# Shaping an antibody against a Clostridium head-tail connector protein

A lone histidine stands among the leucines, lysines and other residues that make up a mostly helical site on the head-tail connector protein from Clostridium. Its ring can both lie against nonpolar groups and form hydrogen bonds. This protein, or possibly one domain of it, is the target, and the binder is an antibody Fv with a heavy and a light chain.

Target sequence: MTNYFRELTLNEAKKHLRVYHDEDDELIKMYINISQSLMDGLVGTNYYYNSKDVEMSKLLQLMYVADMYENSNSFVTSDTQKNKMAINILHLLSLSKPQE

Starting design: VH: DVQLQESGPSLVKPSQTLSLTCSVTGDSYTGGIWSWIRKFPGNRLEYMGYVFFNGQAYYNPSLKSRISITRDTSKNQYYLDLNSVTTEDTATYYCANFGLDYWGQGTLVTVSA VL: DIVLTQSPATLSVTPGNSVSLSCRASQSISYSLHWYQQKSHESPRLLIKAASTRMSGIPSRFSGSGSGTDFTLSINSVETEDFGMYFCQQAWSDPFTFGGGTKLEIK

Modelled complex:
């Protein structure tokens, strides 16, 4: 099976957040790591083996990073859980199967 | 591979609390979101709600005031509590993962005096 | 809540013939429609995810189509093991909902 996993980059996260300074780089890196662990805990890691699902997971990850960065509440907030796109992505990732 | 099994009483009296346990084995990589679904007589299915591994839960609004879904990660178990049951809560109860591609075998719960 | 209307409620078919089962959503749900089979005394079995993607191990005689509000499950050349209940389910919006089911029975 081919592993298509890739890290969300700091630059991707900063562009999404529209953060153009470097003062929060270590904080944003922490949110990237936390959101990766959260997604894997929620849906498992089968999506690593499906390239479309890996890329879809990065959209979800950006939502989590944005939520954590702009809101100092819990790492999984009601805003993300109410987001229809996030719930759709979570459901699809839960059903992910390795591609050939 | 994941295996789910429901357990609990098969008979509950009206006005009591229906309490069920879902035991999950072989699950370390299938996810951390678990669901409860019930099937009424007459083949009608209802999605009751789900719980994240961190304890956050979503409940179908039709059940919101009566339902609680919780978890004990040390036992790899998930729980359904449904308060103030009536005969209309008679159904087969299933636990499942979030994607609904893994289901327990189901347990019939009858609510009668 | 998003209502899924399945038709017909009962479909009688002679094995070897082909059938189509309909699921209509009360609003657009894009491709977020999943099909399940449930035989007597068994748990539901996921057949088709996301309107048209067949799950691993599901025979090629099963296929799904549609998007938006109108969805179809097709069974080409029905076999005796195919008889039972068929449900559609949407995962577009909470609460997730199921259709009322179509019973596939021998003619």
């Amino acid at each position: 099976m081919t592993n298509y996993f890739r890290e969300l980059t700091l630059n991707e996260a900063k562009k999404h957040l529209r953060v153009y300074h470097d003062e929060d780089d270590e904080l944003i890196k922490m949110y990237i790591n936390i959101s990766q662990s959260l997604m894997d805990g929620l849906v498992g890691t089968n999506y690593y083996y499906n390239s479309k699902d890996v890329e879809m997971s990065k959209l979800l990850q950006l939502m989590y990073v944005a939520d954590m960065y702009e809101n100092s509440n819990s790492f999984v907030t009601s805003d993300t859980q109410k987001n229809k796109m996030a719930i759709n992505i979570l459901h699809l990732l839960s059903l992910s199967k390795p591609q050939e | 591979d994941v295996q789910l099994q429901e357990s609990g009483p098969s008979l509950v009296k009206p006005s009591q609390t229906l309490s069920l346990t879902c035991s999950v084995t072989g699950d370390s990589y299938t996810g951390g979101i678990w669901s409860w679904i019930r099937k009424f007589p007459g083949n009608r299915l209802e999605y009751m709600g789900y719980v994240f591994f961190n304890g956050q839960a979503y409940y179908n609004p039709s059940l919101k005031s009566r339902i609680s879904i919780t978890r004990d990660t040390s036992k790899n178990q998930y729980y359904l509590d449904l308060n103030s049951v009536t005969t209309e809560d008679t159904a087969t109860y299933y636990c499942a993962n979030f994607g609904l591609d893994y289901w327990g075998q189901g347990t019939l719960v009858t609510v009668s005096a | 809540d998003i209502v899924l209307t399945q038709s017909p409620a009962t479909l009688s078919v002679t094995p070897g013939n082909s059938v189509s089962l309909s699921c209509r959503a009360s609003q657009s749900i894009s491709y977020s429609l999943h099909w399940y089979q449930q035989k007597s005394h068994e748990s539901p079995r996921l057949l088709i995810k996301a309107a048209s993607t067949r799950m691993s191990g599901i025979p090629s005689r099963f296929s799904g189509s549609g998007s938006g509000t109108d969805f179809t499950l097709s069974i080409n050349s029905v076999e005796t093991e195919d008889f039972g209940m068929y449900f559609c389910q949407q995962a577009w919006s909470d609460p997730f909902t199921f259709g009322g089911g179509t019973k596939l029975e021998i003619k």

Each effect reflects how a predicted complex is rated, so structures and outcomes alike are computed, not measured. Residues are numbered sequentially along each chain, not by an antibody scheme. Binder residues are marked heavy or light, and all others belong to the target.

A script chooses the edits. Each mutant is built on the working design, meaning the best so far, and is compared with it. At first this is the starting design, which the prediction cannot place on the target with confidence.

## The CDR loops of both chains

Heavy G99I + light A91S + light W92D ranks worse. The edits put a branched side chain into heavy CDR3, add a hydroxyl to light CDR3 and exchange a large ring in that loop for an acid. With no reliable placement before or after, there are no contacts to compare and no edit can be singled out.

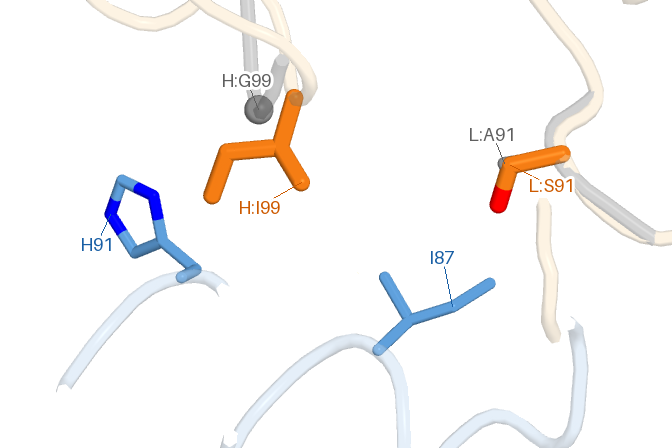
Heavy G99I and light A91S near target I87 and H91, with the old binder laid onto the new pose, old side chains in gray, new ones in orange and target residues in blue. Only one of the repeated predictions is pictured each time, with dashes for its possible hydrogen bonds; the discussion ignores those that don't recur across predictions.

Light S32R also ranks worse. A small polar residue in light CDR1 becomes long and positively charged. Arginine can reach distant hydrogen-bond partners, but the Fv still finds no dependable position.

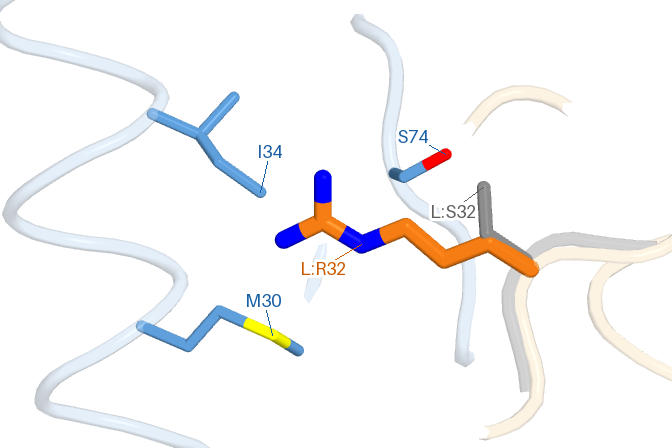
Light S32R with target M30, I34 and S74, the old binder overlaid on the new pose.

With heavy G32F, the mutant ranks worse than the working design. This edit gives heavy CDR1 an aromatic ring at the cost of glycine's backbone freedom. The docking stays uncertain, so contacts cannot tell us whether either change matters.

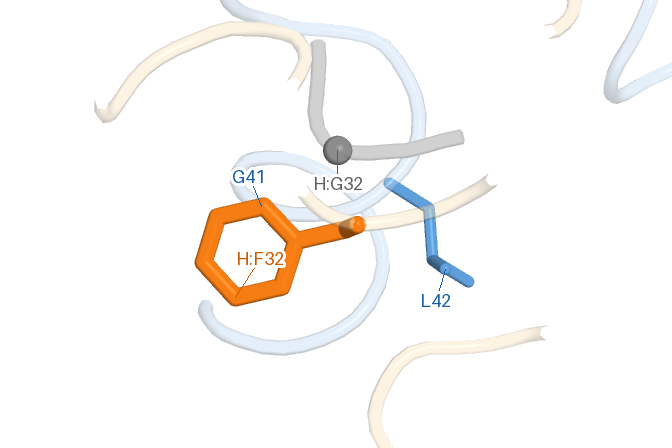
Heavy G32F beside target G41 and L42.

Heavy G32N + heavy I33V + heavy F53L ranks worse as well. The same glycine now becomes polar, while two hydrophobic side chains in heavy CDR1 and CDR2 shrink. Again no trustworthy complex forms, and the three effects cannot be separated.

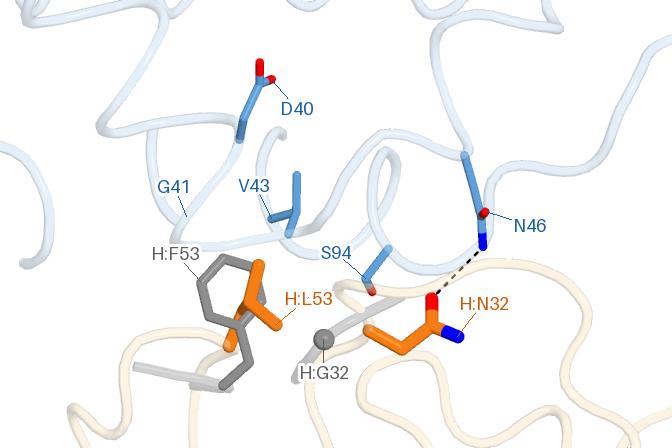
Heavy G32N and heavy F53L with target D40, G41, V43, N46 and S94, the old binder overlaid on the new pose.

The combination heavy G31L + heavy G99F + light W92K ranks worse. Glycines in heavy CDR1 and CDR3 acquire bulky nonpolar groups, and light CDR3 trades its tryptophan for a positive charge. The added hydrophobic surface does not settle the Fv onto the target.

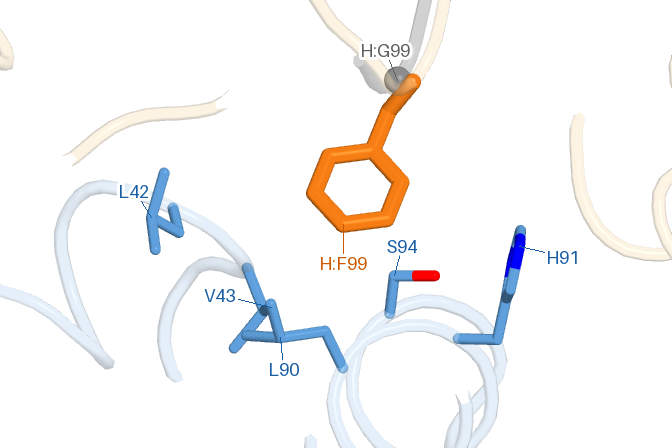
Heavy G99F with target L42, V43, L90, H91 and S94, the old binder overlaid on the new pose.

Heavy G99L on its own ranks worse. This isolates a change to the heavy CDR3 glycine, and the placement remains doubtful. The loop may need the flexibility or small size of glycine, though no reliable contacts are available to support that idea.

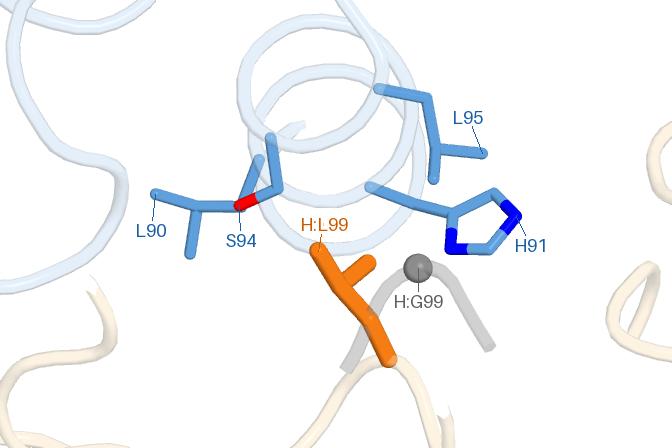
Heavy G99L near target L90, H91, S94 and L95.

Heavy G31N + heavy N54W + heavy G99L likewise ranks worse. An amide in heavy CDR1 and a large ring in heavy CDR2 do not make up for the leucine in CDR3, and the complex is still unresolved.

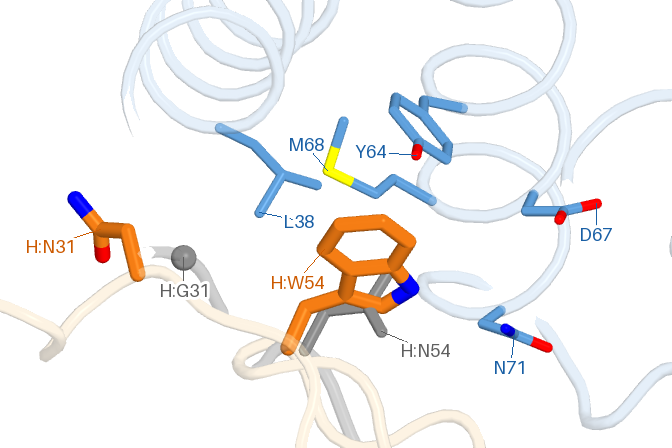
Heavy N54W and heavy G31N with target L38, Y64, D67, M68 and N71, the old binder overlaid on the new pose.

For heavy G99R, the result is again a worse rank, with no convincing docking. A charged side chain and a nonpolar one have now each been unfavorable alone at this position. That suggests the common problem is the loss of glycine itself.

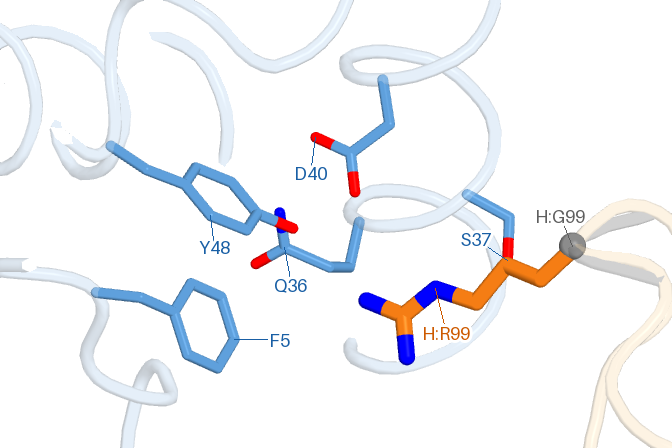
Heavy G99R with target F5, Q36, S37, D40 and Y48, the old binder overlaid on the new pose.

Heavy I33K ranks worse. A branched hydrophobic residue in heavy CDR1 gives way to a flexible, charged one. Lysine is generally costly to bury, but with the Fv still unplaced we cannot say whether that applies here.

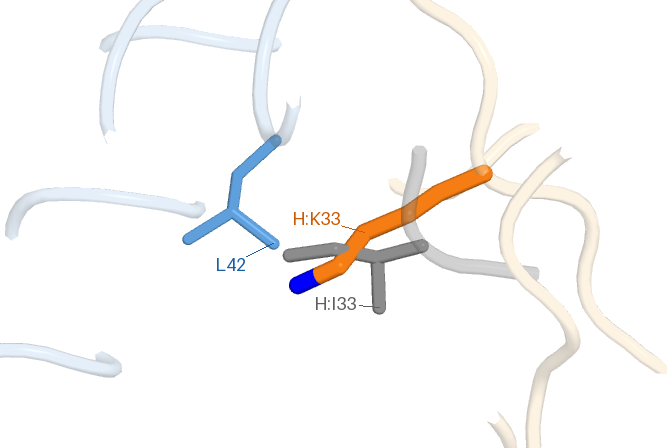
Heavy I33K beside target L42.

The heavy Y29I mutant ranks worse too. It removes an aromatic ring and its hydroxyl from heavy CDR1, and the position of the Fv remains uncertain, leaving no contacts to explain the result. The working design is still the starting sequence.

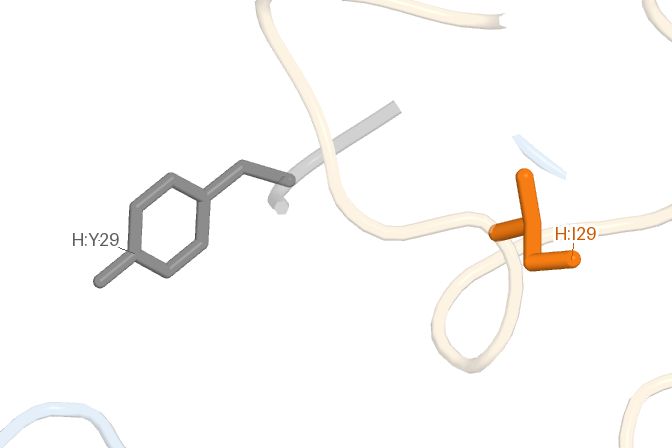
Heavy Y29I with the old binder overlaid on the new pose and no target residue near enough to be drawn.

## Light CDR3

Light D94L ranks far better and becomes the working design. The Fv now has a confident position, in which the new leucine rests against target I87, a nonpolar residue in a helix.

Aspartate and leucine have similar branching but very different chemistry. Pressing a carboxylate against isoleucine would strip away its water without supplying a polar partner, whereas leucine offers a matching hydrocarbon surface. Removing that mismatch plausibly lets the whole interface settle. Because this is a single edit, the gain can be assigned to it. The earlier mutants all carried the aspartate, so they are only weak guides to what the docked interface tolerates.

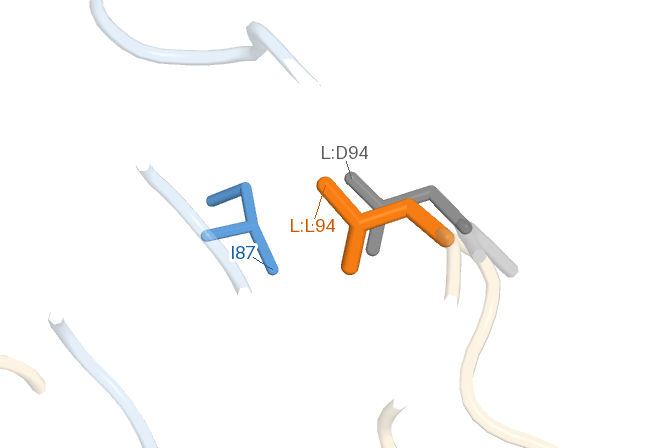
Light D94L next to target I87.

Light W92Y ranks better and is carried forward. The tryptophan, in the same loop, lies against target K84 and N88, while the smaller tyrosine keeps only the packing with K84. An aromatic ring suits a lysine neighbor because it can cover the hydrocarbon stem of that side chain. Tyrosine may fit this polar stretch of helix more comfortably, but the contacts alone do not explain the gain.

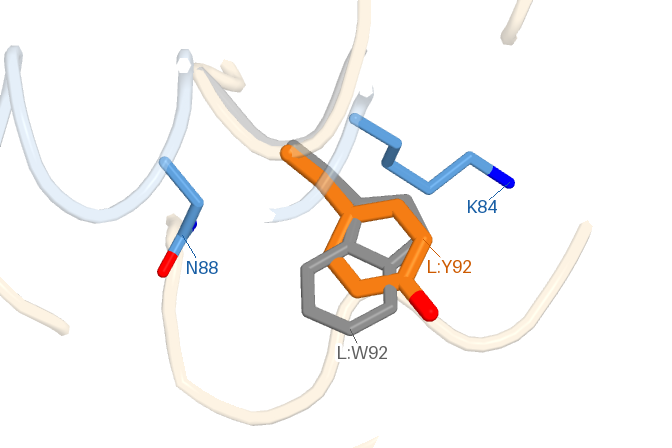
Light W92Y with target K84 and N88.

## The heavy-chain loops

Heavy F52Y + heavy A57S + heavy G99P ranks far worse, and the confident placement disappears. In the working design, heavy F52 in CDR2 lies against target L42 and Q81. The backbone of heavy A57, in the same loop, hydrogen-bonds to target K82, and that of heavy G99 does so to target H91.

The first two edits each add a hydroxyl at the interface, and proline both restricts the backbone and removes its amide hydrogen. Proline is a reasonable suspect given the other replacements of this glycine, but this mutant cannot separate the three edits.

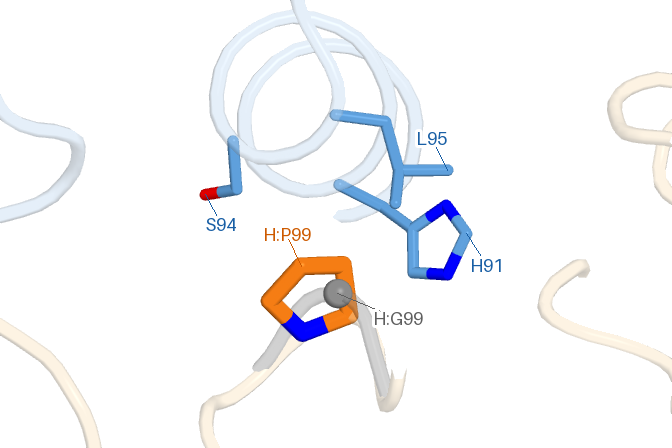
Heavy G99P with target H91, S94 and L95.

Heavy G31R + heavy F52L + heavy F53Y ranks better, making it the new working design. Heavy G31 only grazes target G41, whereas the arginine lies against it. A glycine in a helix leaves an open patch that a long side chain can cover. Heavy L52 keeps the phenylalanine's contacts with target L42 and Q81, so a ring is not required there. Heavy Y53 retains those with target L38, G41 and L42.

Elsewhere, heavy I33 gains contact with target L90, and light Y92 forms a hydrogen bond to target K84. The backbone bond from heavy G99 to target H91 is lost, as is the contact of light S93 with K84. The gain may come from this modest resettling, and it belongs to the three edits as a group.

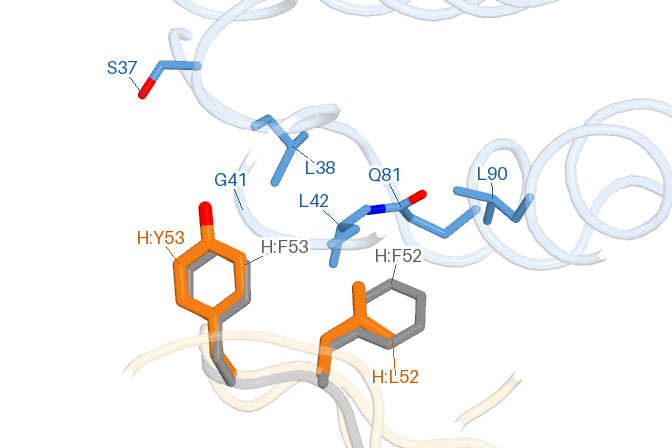
Heavy F53Y and heavy F52L with target S37, L38, G41, L42, Q81 and L90.

With heavy Y58D, the design ranks far worse. The tyrosine in heavy CDR2 lies along target K82, but the aspartate hardly reaches it. The Fv shifts, separating heavy Y50 from target I87 and heavy Y53 from target G41. Heavy Q56 also loses its hydrogen bond to the backbone of target V76.

An acid facing a lysine can look attractive on paper, yet no salt bridge appears. The ring's broad contact with the lysine seems to matter more, perhaps because it holds the surrounding loop in place.

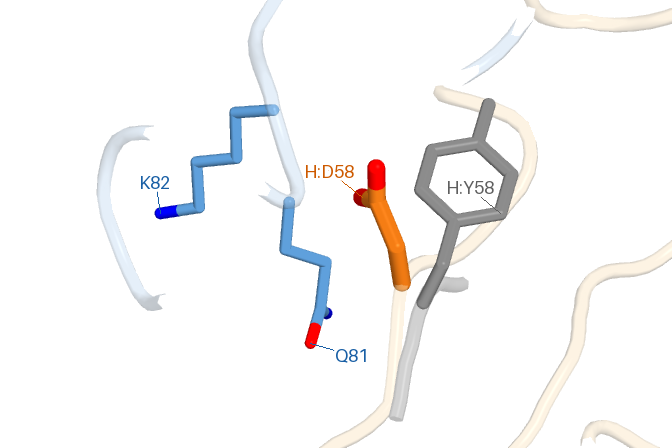
Heavy Y58D with target Q81 and K82.

Heavy G99A ranks far worse. The glycine only brushes target H91, S94 and L95, yet adding one methyl group leaves the Fv without a credible position. Either there is no room for a side chain or heavy CDR3 needs a backbone shape that favors glycine. Both readings fit the worse rank of every mutant that replaces it. A residue can therefore matter greatly while making very little contact.

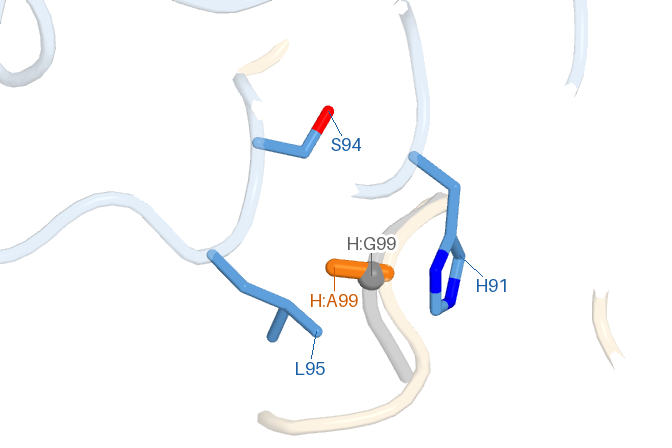
Heavy G99A near target H91, S94 and L95.

## The CDR3 loops and the target's C-terminal stretch

Light Y92K ranks far worse. The tyrosine both packs against and hydrogen-bonds to target K84, and its backbone bonds to target N88. The lysine makes only glancing contact with either. It gives up the ring and puts a positive charge near another one, which probably contributes to the loss.

The change spreads to the heavy chain, where I33, Y50 and L52 lose their contacts with target L90, I87 and Q81, respectively. New hydrogen bonds from the heavy G99 backbone to target H91 and from light S32 to target N88 do not compensate.

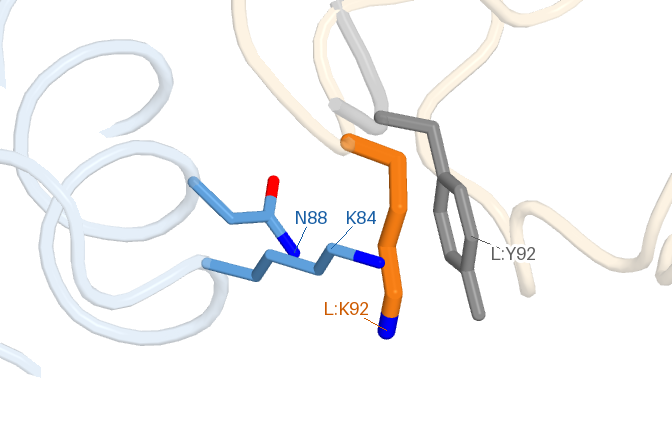
Light Y92K with target K84 and N88.

The heavy D101V mutant ranks far worse. The aspartate in heavy CDR3 touches target L95, and valine keeps that contact while also reaching target K97. Heavy Y102 and light M55 come to rest against K97 too, and heavy N97 gains a hydrogen bond to the backbone of target S94.

Heavy CDR2, however, loses the contacts of Y50 with target I87, Q56 with the target V76 backbone, and Y58 with target K82. The Fv appears to gain at one edge of the site at the expense of more valuable contacts elsewhere. The aspartate may help shape its own loop, although the contacts do not establish this. Replacing an acid beside a hydrophobic residue pays off at light position 94 but is clearly no general rule.

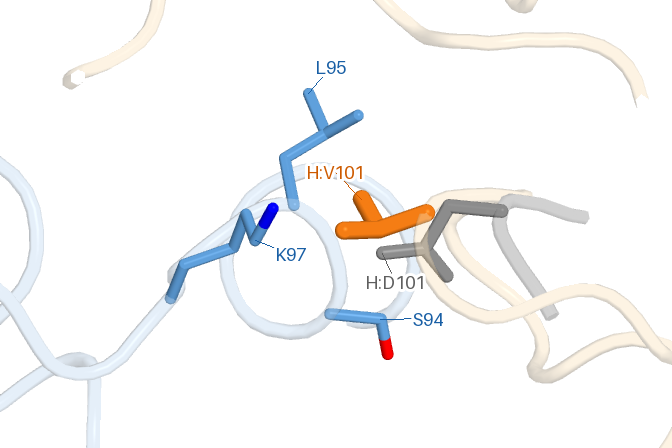
Heavy D101V with target S94, L95 and K97.

## The whole interface

The best design overall carries light D94L + light W92Y + heavy G31R + heavy F52L + heavy F53Y. It ranks far better than the start and has a confidently predicted interface, although whether it really binds is unknown.

Final design: VH: DVQLQESGPSLVKPSQTLSLTCSVTGDSYTRGIWSWIRKFPGNRLEYMGYVLYNGQAYYNPSLKSRISITRDTSKNQYYLDLNSVTTEDTATYYCANFGLDYWGQGTLVTVSA VL: DIVLTQSPATLSVTPGNSVSLSCRASQSISYSLHWYQQKSHESPRLLIKAASTRMSGIPSRFSGSGSGTDFTLSINSVETEDFGMYFCQQAYSLPFTFGGGTKLEIK

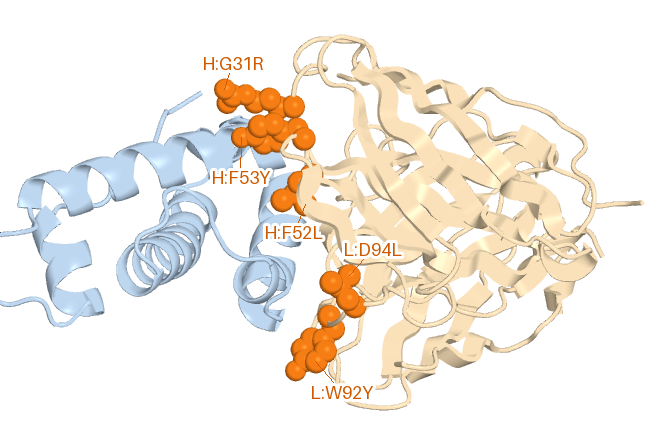
The final complex, with the target in pale blue, the binder in pale orange and side chains that differ from the start as orange spheres.

The predictions favor a nonpolar and aromatic center around target I87, L90 and H91. Light L94, light F96, heavy Y50 and heavy F98 surround I87, and the leucine is the edit with the clearest benefit. H91 is enclosed by heavy F98 and light H34, A91 and F96. On the neighboring helix, target L38, G41 and L42 are covered by heavy R31, I33, L52 and Y53, with a backbone hydrogen bond from heavy G32 to G41. Toward the target's C terminus, heavy D101 and light L46 and K49 meet L95. Many of these residues are never varied, so their roles rest on the modelled structure alone.

At target K82 and K84, the predictions prefer tyrosines, heavy Y58 and light Y92, that can lie along the lysine side chains. They also favor keeping glycine at heavy 99 and aspartate at heavy 101. They disfavor an acid facing target I87, charged replacements for those two tyrosines, and extra contacts near target K97 that come at the cost of heavy CDR2's hold on the site.